The target is an AraC/XylS-type helix-turn-helix domain-containing protein from a Balneolaceae bacterium, and the binder was an antibody Fv. Its site lay mainly on the target's C-terminal helices and the loop linking them.

Target sequence: MHTSYNNSKQFLAKYKEEVRDAIPNELPKEVNCFLDFVLENLFDDSLSVAEALQRCNIKSKNFSSRFSLYAGATPKQFILEHRTNAAQHLLLESRLTIAQIRILTGFSSHSAFSKAFKNSTGG

Starting design: VH: EVQLVESGGGLVQPDGSLRLSCAVSGYTFDDIYIMNWIRQAPGKGLEWVASVLGVNLKKYNPSVKGRITISRDDSKNTFYLQMNSLRAEDTAVYYCAREDIIGDAYALAVWGQGTLVTVSS VL: DIQLTQSPSSLSASVGDRVTITCRASQSIINDDLNRLNWYQQKPGKAPKLLIYAASSLQSGVPSRFSGSGSGTDFTLTISSLQPEDFATYYCQQDFSTPLTFGQGTKVEIK

Folding the sequences together gives this model.
Amino acid sequence: MHTSYNNSKQFLAKYKEEVRDAIPNELPKEVNCFLDFVLENLFDDSLSVAEALQRCNIKSKNFSSRFSLYAGATPKQFILEHRTNAAQHLLLESRLTIAQIRILTGFSSHSAFSKAFKNSTGG
Amino acid sequence: EVQLVESGGGLVQPDGSLRLSCAVSGYTFDDIYIMNWIRQAPGKGLEWVASVLGVNLKKYNPSVKGRITISRDDSKNTFYLQMNSLRAEDTAVYYCAREDIIGDAYALAVWGQGTLVTVSS
Amino acid sequence: DIQLTQSPSSLSASVGDRVTITCRASQSIINDDLNRLNWYQQKPGKAPKLLIYAASSLQSGVPSRFSGSGSGTDFTLTISSLQPEDFATYYCQQDFSTPLTFGQGTKVEIK
Repeated sequence: MHTSYNNSKQFLAKYKEEVRDAIPNELPKEVNCFLDFVLENLFDDSLSVAEALQRCNIKSKNFSSRFSLYAGATPKQFILEHRTNAAQHLLLESRLTIAQIRILTGFSSHSAFSKAFKNSTGG
Repeated sequence: EVQLVESGGGLVQPDGSLRLSCAVSGYTFDDIYIMNWIRQAPGKGLEWVASVLGVNLKKYNPSVKGRITISRDDSKNTFYLQMNSLRAEDTAVYYCAREDIIGDAYALAVWGQGTLVTVSS
Repeated sequence: DIQLTQSPSSLSASVGDRVTITCRASQSIINDDLNRLNWYQQKPGKAPKLLIYAASSLQSGVPSRFSGSGSGTDFTLTISSLQPEDFATYYCQQDFSTPLTFGQGTKVEIK
């Protein structure tokens, strides 16, 4: 039973692989590029949807809807949902401090972290 | 103002099964916290049994893994501890306890009154 | 697993006495400058009650005669002036890692 920071980083790396493996590889080129960029940077607090769109040369104004057809959520919801799910795991398994978990999972502020947890608990 | 009330304890024979309940009042399901079951054999100290966070995230003491299942019923504001293959050493008062996050700290801040499980032939 | 050893196992004291209970962890339980040790009071036939969290933080509603100190592996609960209602067993508990573990308890008897 480990609470080390390094074990948590290994978990987060595995988490990203599992999310990618759960989504089919037969995606439109733009969706696949966007998904790969987002997952590579999922837990980096500097990740933005705008940057991902630019890096993948996505000009379509309806991309959010198109992404949602394949990923089951809008780009922002997808990022938030997965960061929150990973943070919940670390709360239970790692016993790290809330400050450490927030930084590890890419939340830019304590208030953003708290709000995401309040909204994400389905019961 | 959160209150926890355990029920379902009683006398049970070895290898029997029992389901304990923890009814929660005074909170909404939108709050995040860790629910725990903690037991105390008569005249003995406290032993952590299991935890649940949200719906599907569960952790068990290795000493009870495979025999005990923690679960939650959101529609009833109730948490459960299903205990199977009961043994004499499982005789204890069972508490549910809410583990709150206070700043950066974790603490078992709210406890129920406990329910007694007696395993006797 | 992290073992917590309390000392003494029991004590008798008079109302007004200063009481000190120690808890030693089998390894350091500091994470991010937070000492992951809590103290509970349990009266006969009752559930435990949280007194101190994070080694030294007083829980809301707990009398100020209770205080906690220590760091790393060595921790102390102090009752500055023992009252009749303080007859109880006191437990330390670590939340640094699972399994969560408790000390064996210290029984405080009032003369």

All structures and binding outcomes here were computed, and none was measured. Numbering runs sequentially along each chain. Antibody residues are marked VH or VL, and unmarked residues belong to the target. Each variant was compared with the parent sequence, the best design up to that point.

## VH L53G + VH E99P

VH L53 lay against Q88, L91 and L92, while VH E99 formed a salt bridge with R95. The modelled interface deteriorated sharply, and the parent was kept. No reliable pose emerged, plausibly because glycine removed a hydrophobic side chain and proline removed a charge.

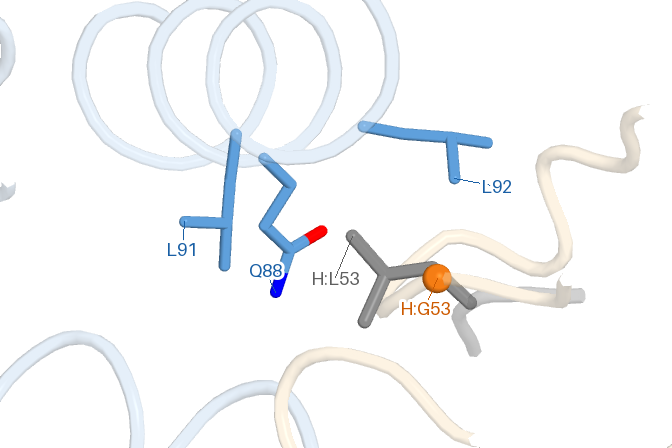
VH L53G beside Q88, L91 and L92, with the old side chain in gray, the new one in orange and target residues in blue. Only one of the repeated predictions is pictured each time, with dashes for its possible hydrogen bonds; a bond that most other predictions lack is treated as absent in the text.

## VH E99D + VH Y106N

VH E99 paired with R95. VH Y106 touched L91 and R95 and hydrogen-bonded to the backbone of L91 and L96. This variant was predicted to bind far worse and was dropped. Its placement was uncertain: aspartate may have been too short, or asparagine too polar beside L91.

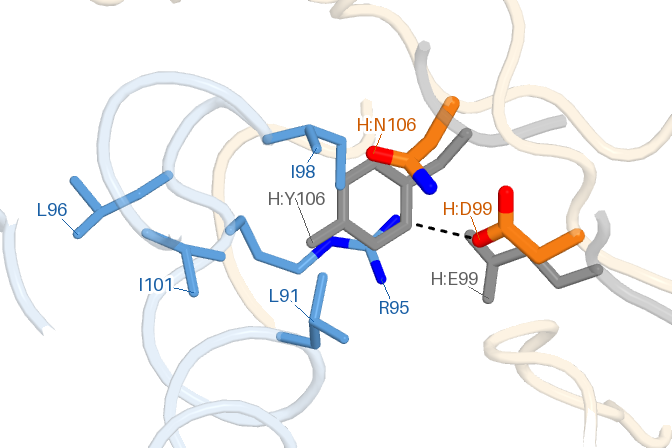
VH Y106N + VH E99D near L91, R95, L96 and I98.

## VH F29S + VH Y106L

VH F29 rested on G123, and VH Y106 made the contacts just described. The modelled interaction got stronger, and this became the parent sequence. VH S29 had no consistent contact, while VH L106 still touched L91. VL N31 gained a hydrogen bond to the R95 backbone, though VL D32 lost T97. The tyrosine's hydrogen bonds seemed dispensable, but neither replacement could be credited alone.

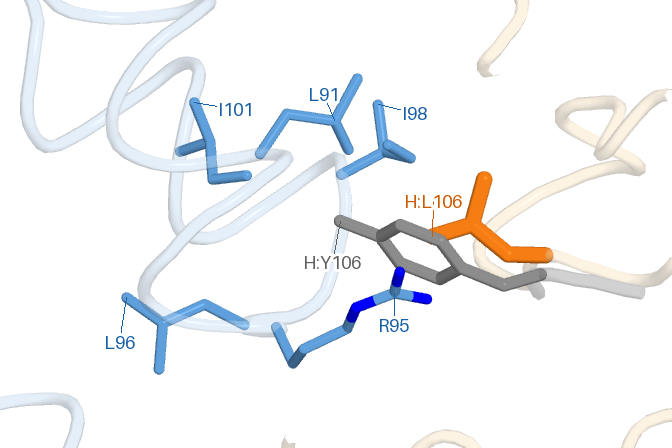
VH Y106L near L91, R95, L96 and I98.

## VH L53I + VL D32P

VH L53 covered Q88, L91 and L92, and VL D32 touched Q100. Predicted binding was worse, so the parent stayed. Both new residues kept those partners, but VH L106 lost L91 and VL N31 lost its hydrogen bond to Q100. Altered branching or a stiffer loop may have displaced these neighbours.

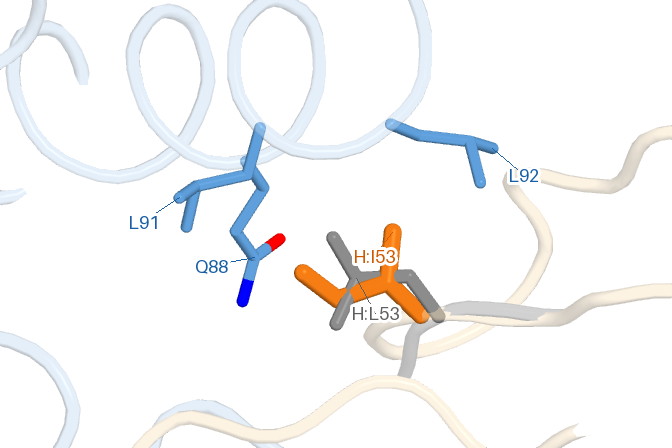
VH L53I beside Q88, L91 and L92.

## VH D30T + VL R36S

VH D30 touched K118. VL R36 hydrogen-bonded to the R95 backbone, despite their like charges. The modelled interface deteriorated, and neither replacement was kept. Both smaller or uncharged substitutes lacked a lasting contact, so any relief from repulsion apparently failed to offset the losses.

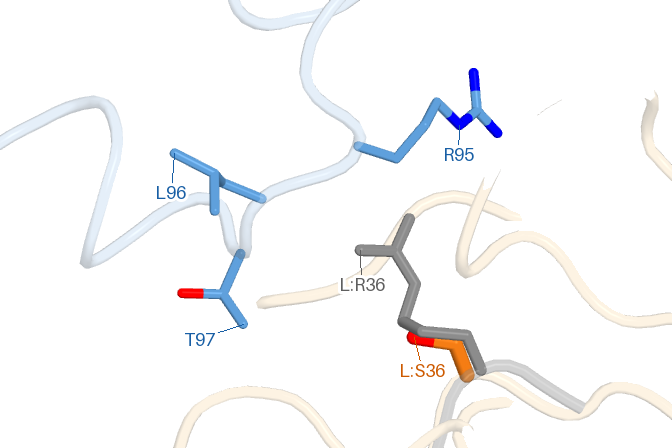
VL R36S near R95, L96 and T97.

## VL N31R + VL T98N

VL N31 touched L96 and T97 and hydrogen-bonded to Q100 and the R95 backbone. VL T98 only grazed L92 and R95. The pair was predicted to bind better and was carried forward. VL R31 kept the backbone bond and reached S4, while VL N98 hydrogen-bonded to R95 and the L92 backbone. VL D32 also regained its bond to T97. Longer polar side chains probably extended the network around the target's loop.

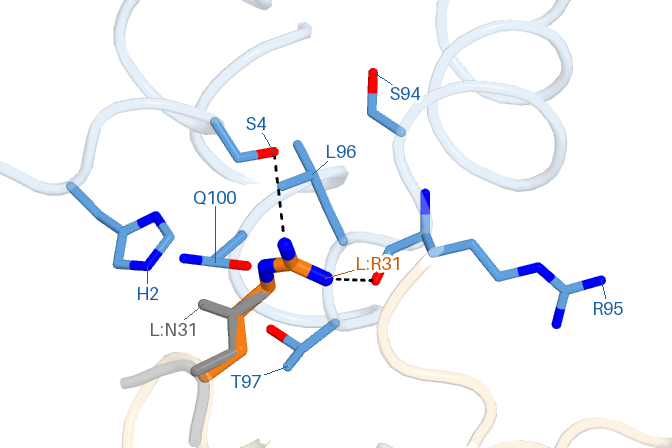
VL N31R among S4, R95, L96, T97 and Q100.

## VH I32V + VL F96L

VH I32 leaned on F117, and VL F96 lay at the fringe of S94 and R95. The modelled interface was essentially unchanged, and the parent was retained. The smaller hydrophobic residues made the same contacts, which probably explains the tie.

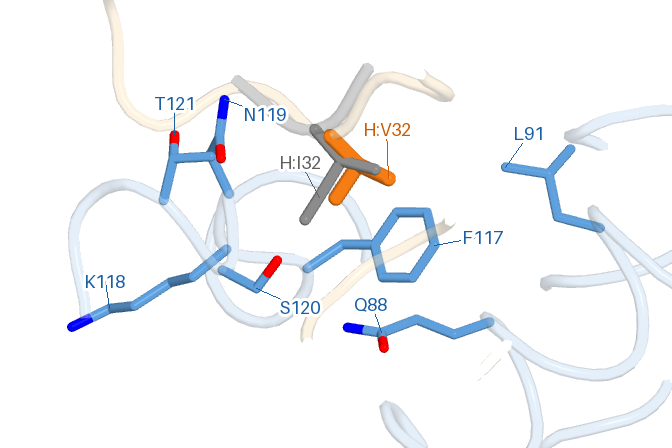
VH I32V near F117, K118 and T121.

## VH K58A + VL R31N + VL N98R

VH K58 scarcely reached L92. VL R31 hydrogen-bonded to S4 and the R95 backbone, and VL N98 to R95 and the L92 backbone. The modelled interaction got much weaker, and the variant was discarded. The pose shifted: VH A58 stayed marginal, VL N31 did not reach S4, VL R98 merely touched L92, and VH E99 lost its salt bridge. An added positive charge near R95 may have contributed.

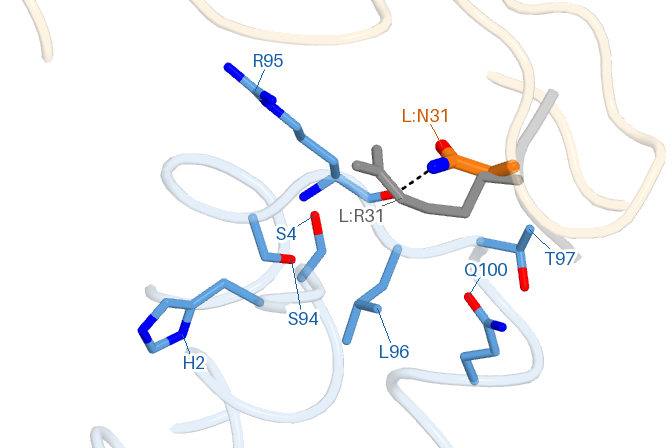
VL R31N among S4, R95, L96 and Q100.

## VH L57Y + VL R31Y

VH L57 sat against Q88 and H89, while VL R31 linked S4 to the R95 backbone. Predicted binding fell steeply, leaving the parent in place. VH Y57 added hydrogen bonds to N85, but VL Y31 only touched H2, L96 and Q100. The ring apparently could not replace arginine's hydrogen bonding.

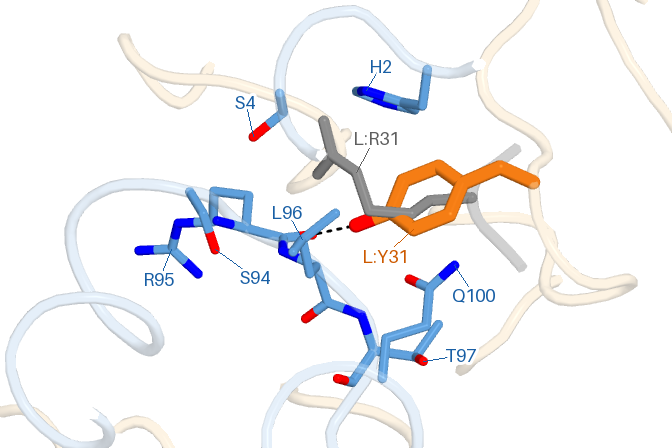
VL R31Y among H2, S4, R95, L96 and Q100.

## VH I32V + VH K59A + VL F96L

VH I32 touched F117, VH K59 contacted L92 and formed a salt bridge with E93, and VL F96 was peripheral. The modelled interface improved, making this the parent sequence. VH V32 now reached K118 and T121 too, VH A59 and VH L57 touched L92, and VL L96 stayed peripheral.

The other two replacements had been neutral together, so VH K59A made the difference in this background. Removing the long lysine may have allowed closer packing, worth more than its salt bridge.

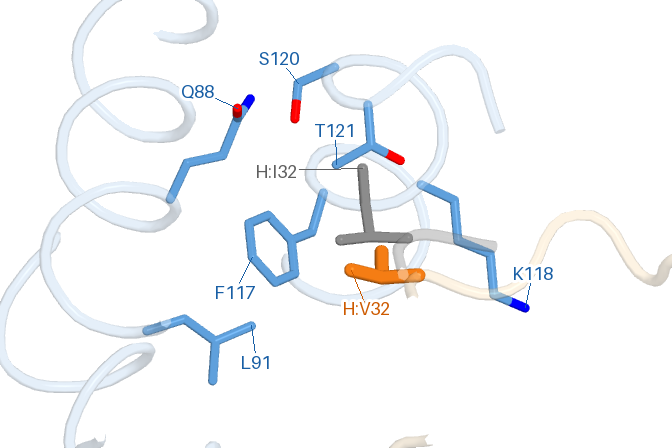
VH I32V beside F117, K118 and T121.

## VH D30I + VL L96N

VH D30 only brushed K118 and G123, as VL L96 did S94 and R95. The variant was predicted to bind much worse and was set aside. Neither new residue engaged the target appreciably, but VH D31 lost a salt bridge with K118 and VH V32 lost K118 too. The effect was probably indirect, through loop shape.

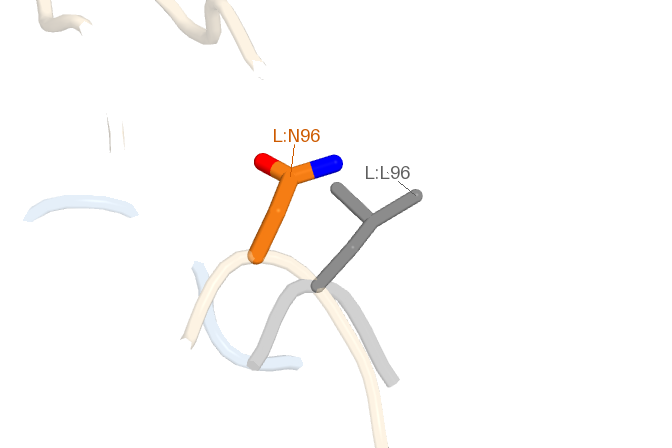
VL L96N, with no target residue close enough to be drawn.

## VL R31E + VL N98Y

VL R31 hydrogen-bonded to S4 and the backbone of S94 and R95, and VL N98 bonded to L92 and R95. The modelled interface deteriorated greatly, so the parent stood. No dependable pose was found. Glutamate cannot donate hydrogen bonds to backbone carbonyls, and tyrosine may have been too bulky.

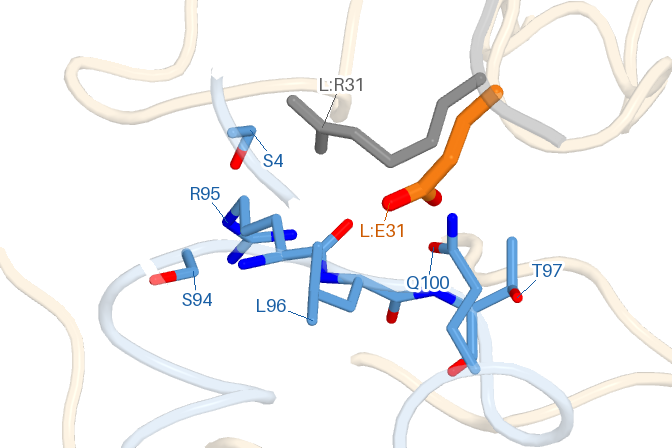
VL R31E, overlaid on the parent's pose, near S4, S94, R95 and Q100.

## VH L53V + VL D32F

VH L53 contacted Q88, L91 and L92. VL D32 hydrogen-bonded to T97 and touched Q100. A far weaker modelled interaction ruled this pair out. VH V53 no longer reached L91, and VL F32 traded T97 for H2 and Y5. Shorter reach and lost polarity could each have mattered.

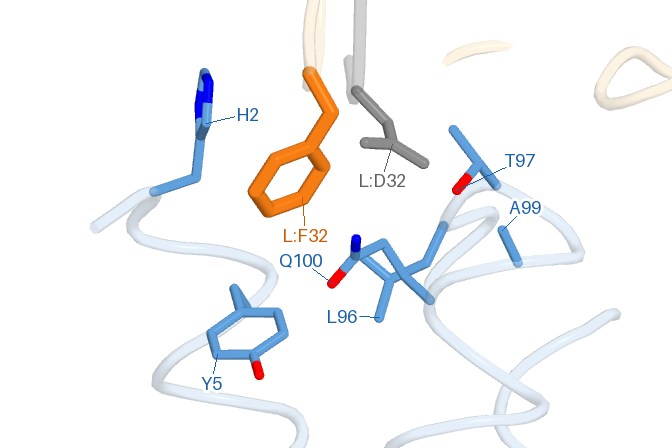
VL D32F near H2, Y5, T97 and Q100.

## VL R31L + VL L100A

VL R31 bonded to S4, S94 and R95, and VL L100 lay against R95. Binding was predicted to be far worse, and the parent remained. VL L31 touched only L96, while VL A100 lost steady contact. The target's loop probably suffered from losing both hydrogen bonds and packing.

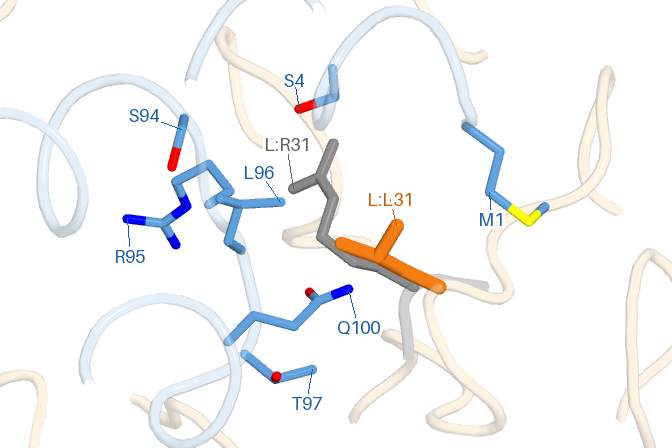
VL R31L among S4, S94, R95 and L96.

## VH D104P + VL L100Y

VH D104 touched T97 and hydrogen-bonded to the backbone of I98 and A99, while VL L100 flanked R95. The modelled interface deteriorated severely, and the variant was rejected. Its pose was unresolved. Aspartate suits the exposed backbone NH groups at a helix's start, a role proline cannot fill, and tyrosine may have crowded R95.

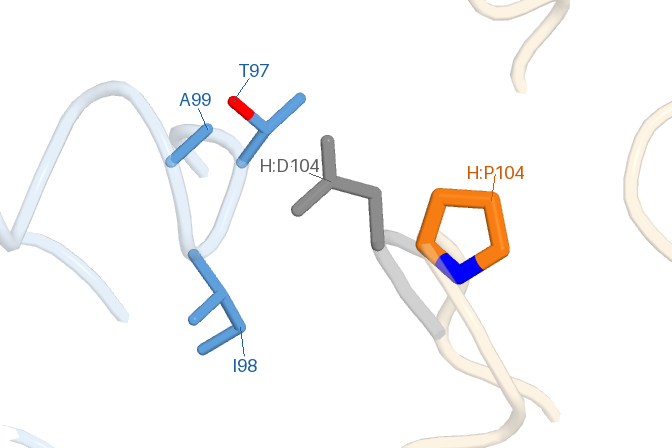
VH D104P, overlaid on the parent's pose, beside T97, I98 and A99.

## VH L57R + VH I101F

VH L57 touched Q88, H89 and L92, and VH I101 rested on I98. The modelled interaction weakened greatly, so neither replacement was adopted. VH R57 bonded to N85 but left L92. VH F101 added L91, while VH L106 lost it and VH D104 lost its bond to A99. The larger residues may have disturbed their neighbours.

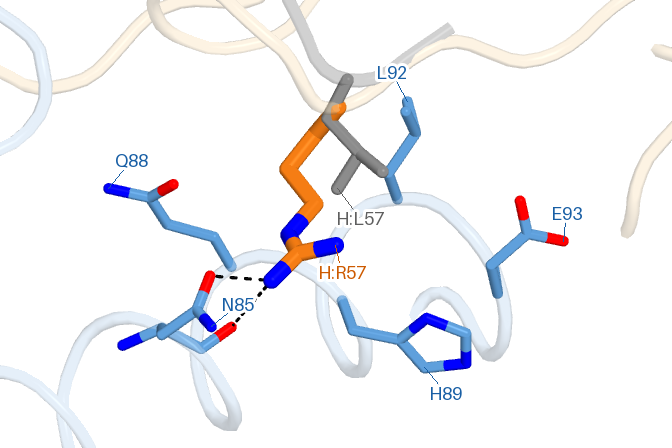
VH L57R near N85, Q88, H89 and L92.

## VL D32L + VL D95N

VL D32 hydrogen-bonded to T97 and touched Q100, whereas VL D95 hardly met R95. The result was much poorer predicted binding, and the parent was kept. VL L32 retained only Q100, VL N95 stayed marginal, and VL R31 lost its bond to the R95 backbone. The acidic residues may have helped organise this arginine-rich region.

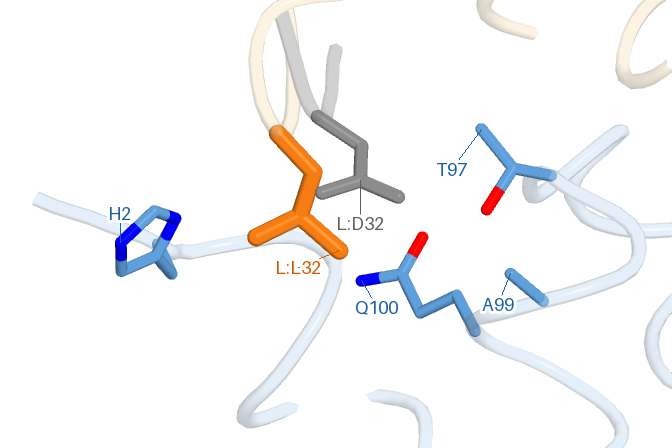
VL D32L near T97, A99 and Q100.

## The best design

The best design combined VH F29S + VH I32V + VH K59A + VH Y106L + VL N31R + VL F96L + VL T98N. It had a confidently modelled interface and was predicted to bind far better than the start.

Final design: VH: EVQLVESGGGLVQPDGSLRLSCAVSGYTSDDVYIMNWIRQAPGKGLEWVASVLGVNLKAYNPSVKGRITISRDDSKNTFYLQMNSLRAEDTAVYYCAREDIIGDALALAVWGQGTLVTVSS VL: DIQLTQSPSSLSASVGDRVTITCRASQSIIRDDLNRLNWYQQKPGKAPKLLIYAASSLQSGVPSRFSGSGSGTDFTLTISSLQPEDFATYYCQQDLSNPLTFGQGTKVEIK

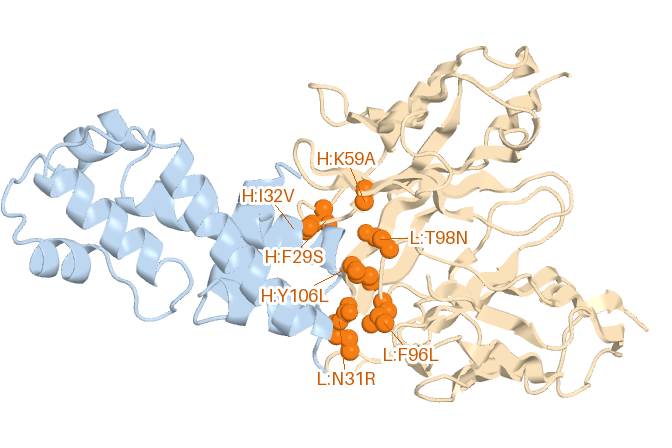
The whole final complex, with the target in pale blue, the binder in pale orange and side chains that differ from the start as orange spheres.

## What the predictions favor

Most replacements were tested in groups, so individual preferences are inferences. The predictions favored aliphatic side chains over L91, L92 and I98: leucine at VH 53, 57 and 106, isoleucine at VH 34 and 101, and a small alanine at VH 59. Valine or isoleucine at VH 32 suited F117, with VH D31 nearby pairing with K118.

The stretch from S94 to Q100 favored well-placed polar partners. VH E99, VL N98 and VL L100 surrounded R95, while VL R31 and VL R36 bonded to its backbone. VL D32 engaged T97, and VH D104 met the start of the following helix.

The predictions argued against replacing VL R31 or VL D32, reshaping VH L53, enlarging VH L57, or putting proline at the acidic contact positions. New hydrogen bonds at the rim, such as those to N85, did not rescue variants that lost contacts around the central loop.